The target was an AtuA-like ferredoxin-fold domain-containing protein from Gammaproteobacteria.

Target sequence: MEERLVNNTLHNYAHARAGDKGDRLSLGVFVYQDAHYPWLIQQLTAERVSEIFKHRGISNVTRYLLPNLKGVNLVIDDALQGGVNSALNLDGHGKTLSSLLLSMEVTPP

Starting nanobody, numbered sequentially rather than by an antibody scheme: EVQLVESGGGLVQPGGSLRLSCAASGFKLSYFKMYWVRQAPGKGLEWVSEISGGRGKTKYADSVEGRFTISRDNAKNTLYLQMNSLRPEDTAVYYCAKTDDTYDPSSPPRFSRGQGTLVTVSS

Nothing was measured at the bench; all structures and binding outcomes here were computed.

## Mutant 1: T102S

Binder T102, in CDR3, formed backbone hydrogen bonds with target strand residues R63 and L65 and rested against Y64. The computed result for T102S was tighter binding, and this mutant became the parent.

Serine kept the same contacts. Elsewhere, binder T99 gained a hydrogen bond to target T62, while binder Y103 lost touch with target P67. Removing the methyl group may have let the loop settle more comfortably along the strand.

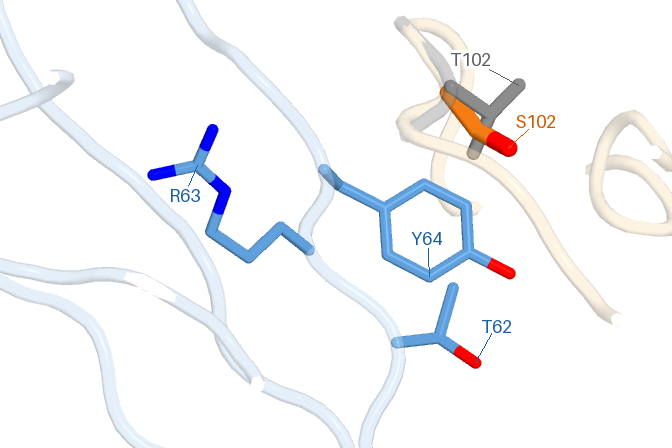
T102S beside target T62, R63 and Y64, with the old side chain in gray, the new one in orange and target residues in blue. Each close-up shows one of several predicted models, with close polar atoms joined by dashes; the text goes by what most predictions agree on, which may be fewer bonds.

## Mutant 2: G53D

Binder G53, in CDR2, was hydrogen-bonded to target S59, backbone to backbone. G53D in this part of the binder was predicted to strongly disfavor binding, and the parent was kept.

The mutant could not be placed reliably on the target. A close backbone approach may leave room only for glycine, making a charged side chain hard to accommodate.

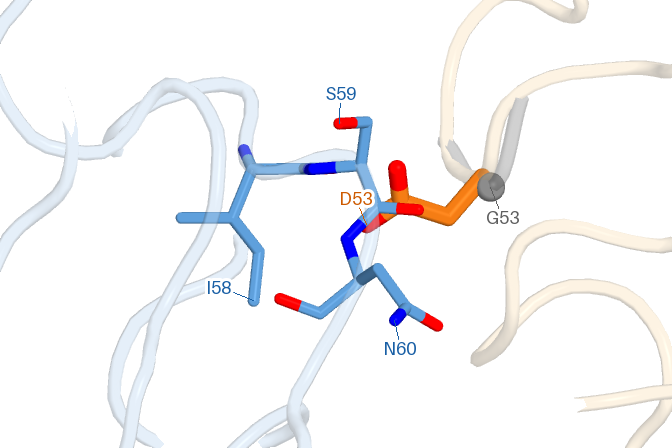
G53D laid onto the parent's pose, with target I58, S59 and N60.

## Mutant 3: K28N

Binder K28, in CDR1, lay against target helix residue E47 and hydrogen-bonded to it through its own backbone. With K28N, predicted binding held roughly steady, so the parent stayed.

Asparagine kept the backbone bond but gave up the packing, which suggested that the long lysine side chain contributed little.

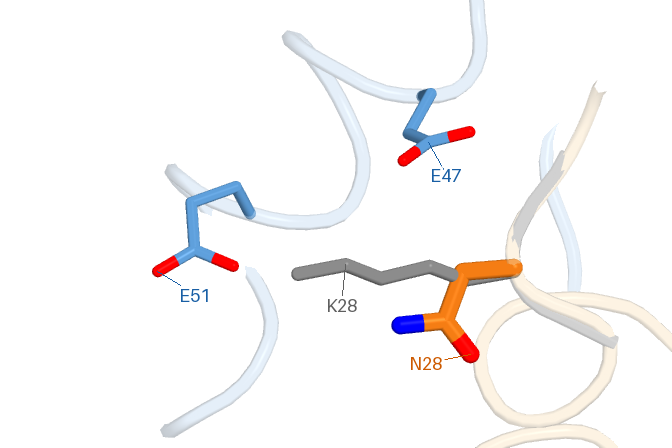
K28N near target E47 and E51.

## Mutant 4: D100Y

Binder D100, in CDR3, only grazed target T62 and R63. In the model, D100Y appeared to leave the nanobody worse at binding, and the swap was dropped.

Tyrosine did no more than brush target T62, and binder K33 lost a backbone hydrogen bond with target S59. The bulky ring may have disturbed the neighboring loops while adding little contact of its own.

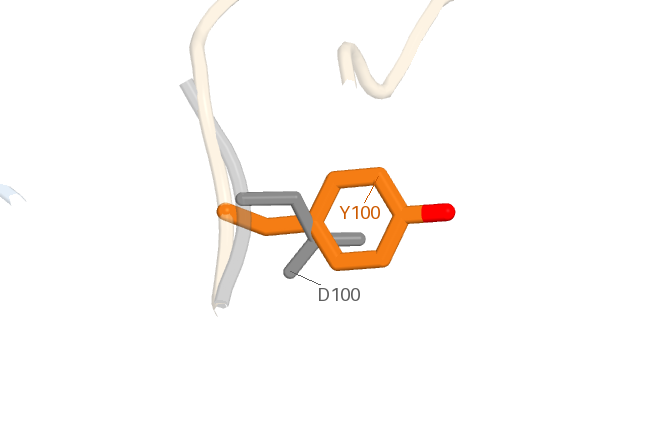
D100Y, with no target residue close enough to be drawn.

## Mutant 5: F32G and P105R

Binder F32, in CDR1, covered target helix residues A46 and E47, while binder P105, in CDR3, leaned on target Y64. My read on the prediction for F32G with P105R was probably a large loss in affinity. Neither swap was kept.

No trustworthy bound arrangement emerged. Removing the phenyl ring could have left a gap, and exchanging rigid proline for a long, charged residue could have unsettled CDR3. Their effects could not be separated.

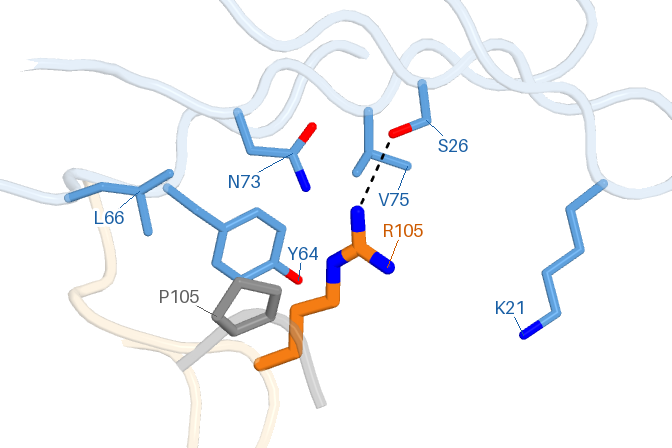
P105R among target residues including Y64, L66, N73 and V75.

## Mutant 6: S52H

Binder S52, in CDR2, made only glancing contact with target S59. The swap considered here, S52H, tended to leave predicted binding alone and was not carried forward.

Histidine settled against target S59, and binder K33 gained a salt bridge with target D77. The contacts did not explain why these additions brought no clear benefit.

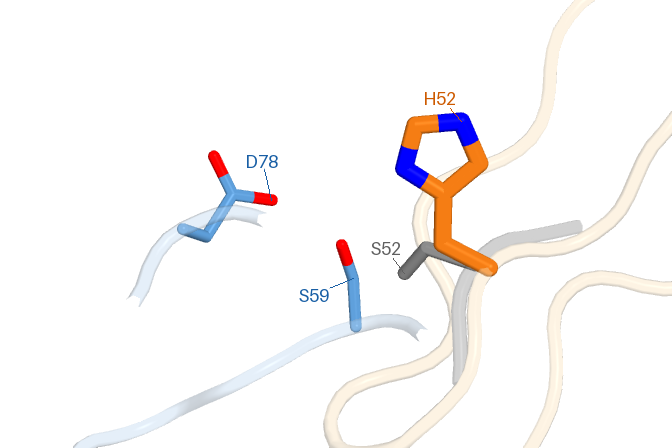
S52H beside target S59 and D78.

## Mutant 7: K33R and G54F

Binder K33, in CDR1, used its backbone to hydrogen-bond with target S59 and N60, and also lay against N60. Binder G54, in CDR2, scarcely reached target I58. Tighter binding was computed for K33R with G54F, and this mutant, which also carried T102S, became the parent.

Arginine preserved the lysine's contacts, adding a further hydrogen bond to target S59 and salt bridges with D77 and D78. Phenylalanine nestled against target S50, K54 and I58. The broad guanidinium group plausibly suited the adjacent carboxylates, while the ring covered surface that glycine could not. Neither swap was tried alone, so the credit belonged to the pair.

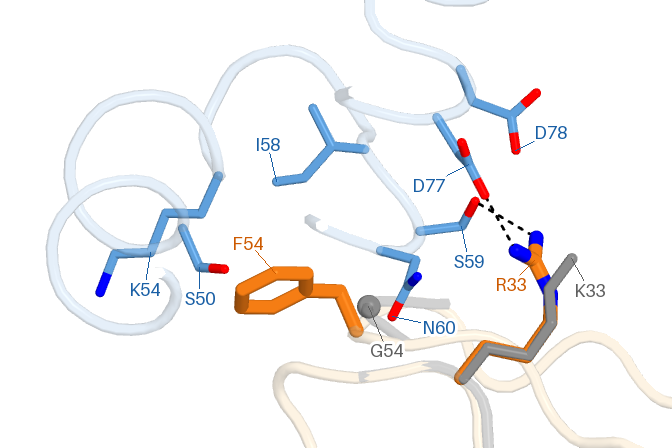
K33R and G54F with target S50, K54, I58, S59, N60, D77 and D78.

## Mutant 8: K28H and F32R

In this parent, binder K28 had its packing and backbone bond with target E47, plus a salt bridge to E51. Binder F32 sat against target A46 and E47. Together, K28H and F32R within CDR1 had an approximately neutral influence on modelled binding, and the parent was retained.

Histidine lost the salt bridge but added a hydrogen bond to target E47. Arginine traded the helix packing for hydrogen bonds to target N60 and the V61 backbone, while binder R33 lost its side-chain bond to target S59. The new polar contacts may have offset the losses.

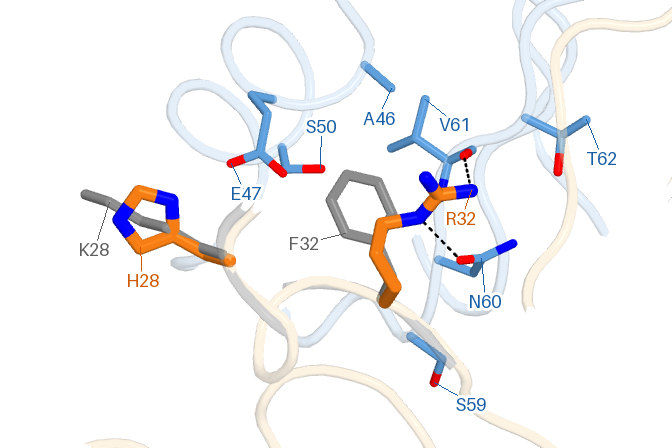
K28H and F32R with target residues including A46, E47, N60 and V61.

## Mutant 9: K57R

Binder K57, in CDR2, had no lasting contact with the target. With K57R, computed binding stayed about level, and the swap was set aside.

Arginine found no steady partner either. Keeping the same charge at a position outside the interface probably changed little that the target could sense.

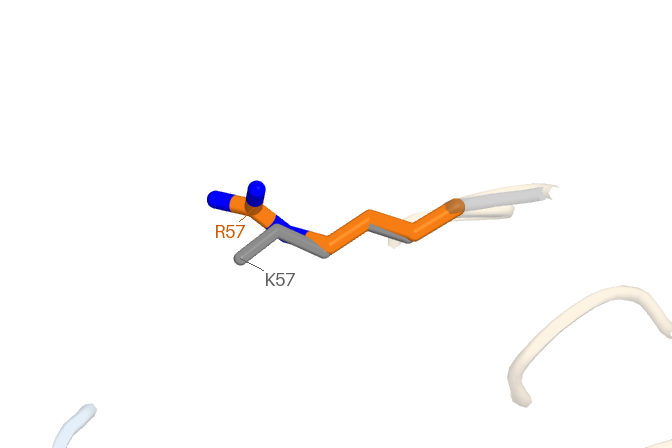
K57R, with no target residue near enough to appear.

## Mutant 10: Y31N and S102I

Binder Y31, in CDR1, lay across target helix residues E47, S50 and E51 and hydrogen-bonded to E51. Binder S102 paired with the backbone of target R63 and L65 and touched Y64. In the model, Y31N with S102I appeared to leave the nanobody far worse at binding. The parent stayed.

Asparagine hydrogen-bonded to target S50 and E51 but did not replace the ring's packing. Isoleucine kept the serine's contacts and also pressed on target T62, while binder T99 lost its hydrogen bond to that residue and binder P105 came off target L66. Reduced helix coverage, crowding at the strand, or both could have been responsible.

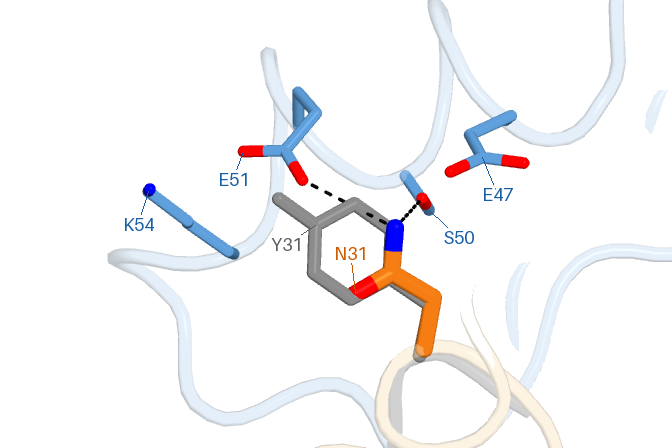
Y31N facing target E47, S50, E51 and K54.

## Mutant 11: S102T and S106N

Binder S102 ran along target R63, Y64 and L65, whereas binder S106, also in CDR3, had no stable target contact. Considered as a pair, S102T and S106N tended to worsen predicted binding, and both were discarded.

Threonine made the same contacts as serine, and asparagine found no steady partner. Binder R55 gained a hydrogen bond to the backbone of target G57, but binder P105 lost its contact with target L66. The first mutant made the restored methyl group a suspect, although this pair could not establish that.

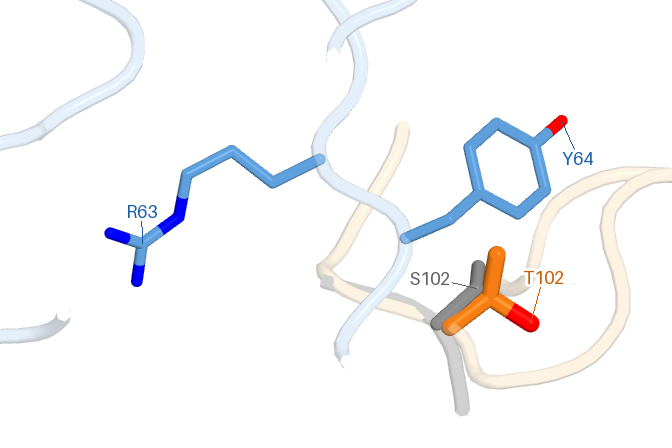
S102T next to target R63 and Y64.

## Mutant 12: T99Q

Binder T99, in CDR3, both touched and hydrogen-bonded to target T62. I read the computed result for T99Q as a probable loss in affinity, and the parent stood.

Glutamine hydrogen-bonded to target N60 and T62 but lost the close packing. Binder R33 gave up its backbone bond with target S59 and its salt bridge to D78. Binder P105 left target L66, although binder Y103 reached target P67. The longer side chain may have displaced neighbors that were already well seated.

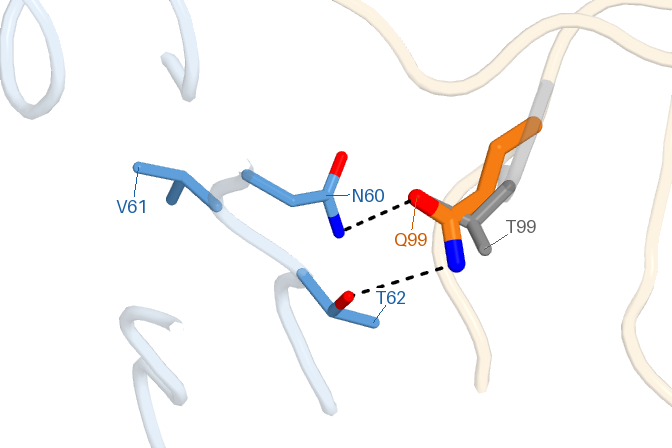
T99Q alongside target N60, V61 and T62.

## Mutant 13: F54L and S102Y

Binder F54 rested on target S50, K54 and I58, and binder S102 lay along target R63 to L65. The calculation for F54L with S102Y gave much weaker binding, so neither was carried forward.

Leucine contacted target K54, G57 and I58 and formed a backbone bond with I58, but no longer covered S50. Tyrosine kept the strand contacts. Binder Y31 and R55 picked up contacts, while binder K28 lost its packing against target E47 and binder R33 lost its side-chain links to target S59 and D78. Either swap might have shifted the binder into a poorer fit despite the added contacts.

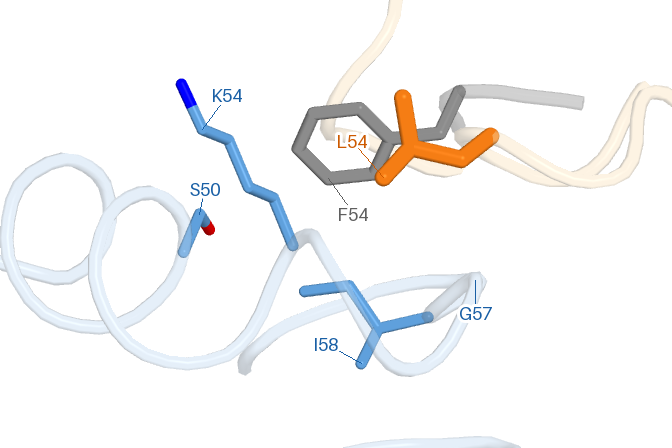
F54L with target S50, K54, G57 and I58.

## Mutant 14: K28R

Binder K28 engaged target E47 through packing and a backbone bond, and target E51 through a salt bridge. K28R at this CDR1 site was predicted to be about neutral for binding, leaving the parent in place.

Arginine kept the contacts with target E47 and moved the salt bridge there from E51. As with asparagine and histidine, the backbone bond survived, which may explain the position's tolerance.

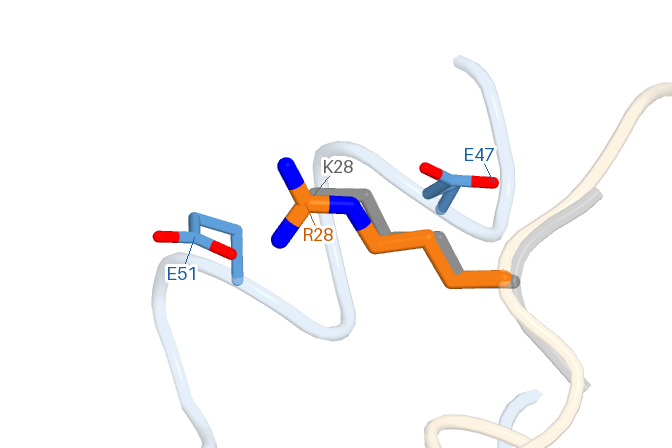
K28R near target E47 and E51.

## Mutant 15: S102T

Binder S102 shared backbone hydrogen bonds with target R63 and L65 and sat against Y64. With S102T alone, predicted binding weakened, and serine was retained.

Threonine preserved those contacts, and binder Y103 regained target P67, so the contacts did not account for the loss. The result did agree with the first mutant: serine was preferred in both backgrounds, perhaps because its smaller side chain eased the fit against the strand.

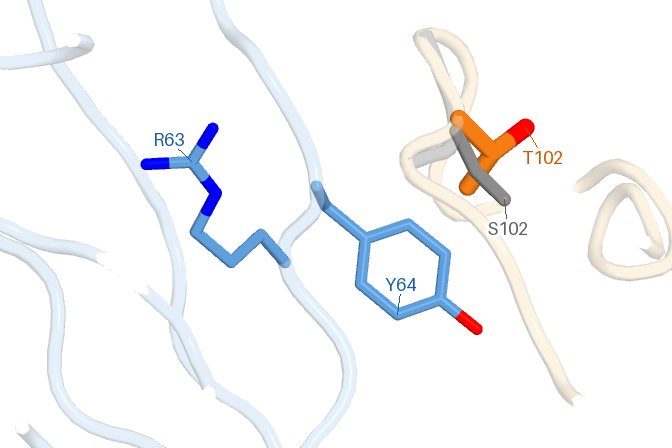
S102T beside target R63 and Y64.

## Mutant 16: D101S and Y103V

In CDR3, binder D101 formed a salt bridge with target R63 and lay against R63 and L65. Binder Y103 also leaned on target L65. As modelled, D101S with Y103V appeared to leave the nanobody much worse at binding, and the parent was kept.

The mutant's position on the target was too uncertain to read contacts from. Losing the negative charge and shrinking the aromatic side chain could each have loosened the hold on the strand.

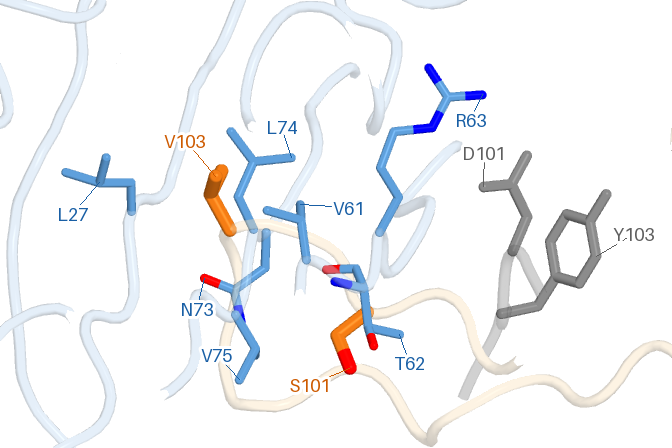
D101S and Y103V laid onto the parent's pose, with target residues including V61, T62 and R63.

## Mutant 17: D104E

Binder D104, in CDR3, only skimmed target Y64. Here I read the prediction for D104E as probably no real difference in affinity. The swap was not adopted.

Glutamate's contact with target Y64 was just as marginal, so the extra methylene apparently reached nothing useful.

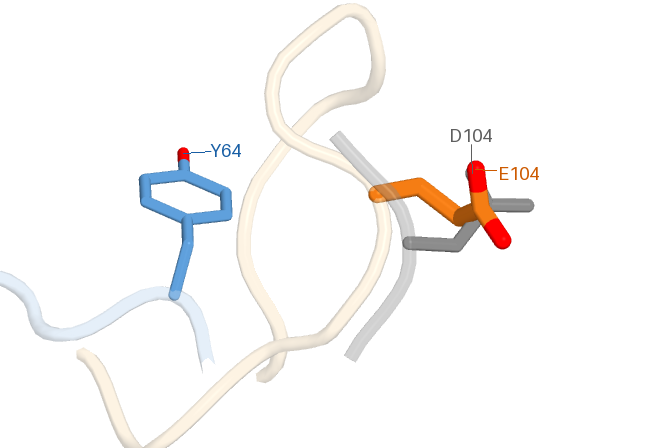
D104E near target Y64.

## Mutant 18: D101I

Binder D101 paired its charge with target R63 while resting against that residue and L65. The swap under consideration, D101I, tended to worsen predicted binding sharply, and the parent remained.

No dependable complex was obtained. Isoleucine cannot form the salt bridge and would put branched, nonpolar bulk beside a charged group. Together with the mutant containing D101S, this suggested that the carboxylate was an important anchor.

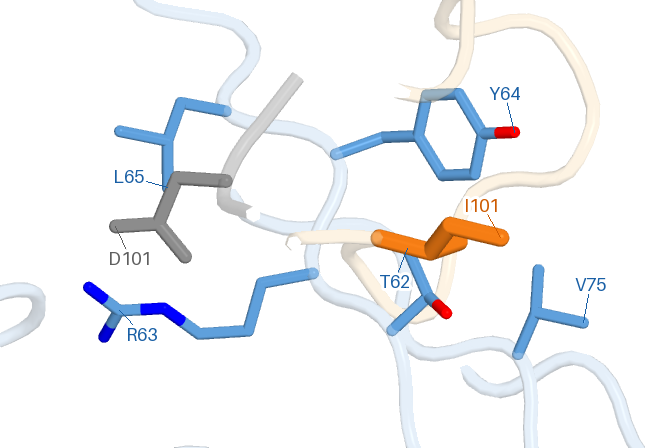
D101I laid onto the parent's pose, with target T62, R63, Y64, L65 and V75.

## The resulting design

The best design was mutant 7, carrying K33R, G54F and T102S. It was predicted to bind far better than the starting nanobody, and its interface was modelled with confidence.

Final sequence: EVQLVESGGGLVQPGGSLRLSCAASGFKLSYFRMYWVRQAPGKGLEWVSEISGFRGKTKYADSVEGRFTISRDNAKNTLYLQMNSLRPEDTAVYYCAKTDDSYDPSSPPRFSRGQGTLVTVSS

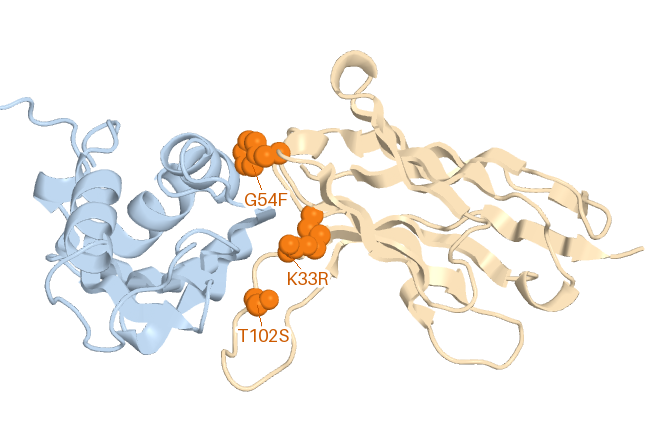
The whole final complex, with the target in pale blue, the binder in pale orange and the side chains changed by K33R, G54F and T102S as orange spheres.

## What this target wants from a binder

Along target T62 to L66, the predictions favored a closely fitted CDR3. That meant aspartate at binder 101 opposite target R63, a small serine at binder 102 where the backbones paired, and threonine rather than glutamine at binder 99. Binder Y103 and P105 supplied nonpolar contact, although neither was changed alone.

Around target I58 to N60, the predictions favored glycine over aspartate at binder 53. They also favored the combination of arginine at binder 33, reaching target D77 and D78, with phenylalanine at binder 54, covering target S50, K54 and I58. Binder Y31 and F32 laid aromatic rings on the target helix, though arginine at binder 32 was tolerated alongside K28H.

The swaps tried at binder 28, 52, 57 and 104 made little predicted difference. The clearest things to avoid were replacing binder G53 with an acid, D101 with a hydrophobic residue or D100 with a bulky ring, and enlarging T99 or S102. New contacts were a poor guide to predicted improvement when established ones were lost in exchange.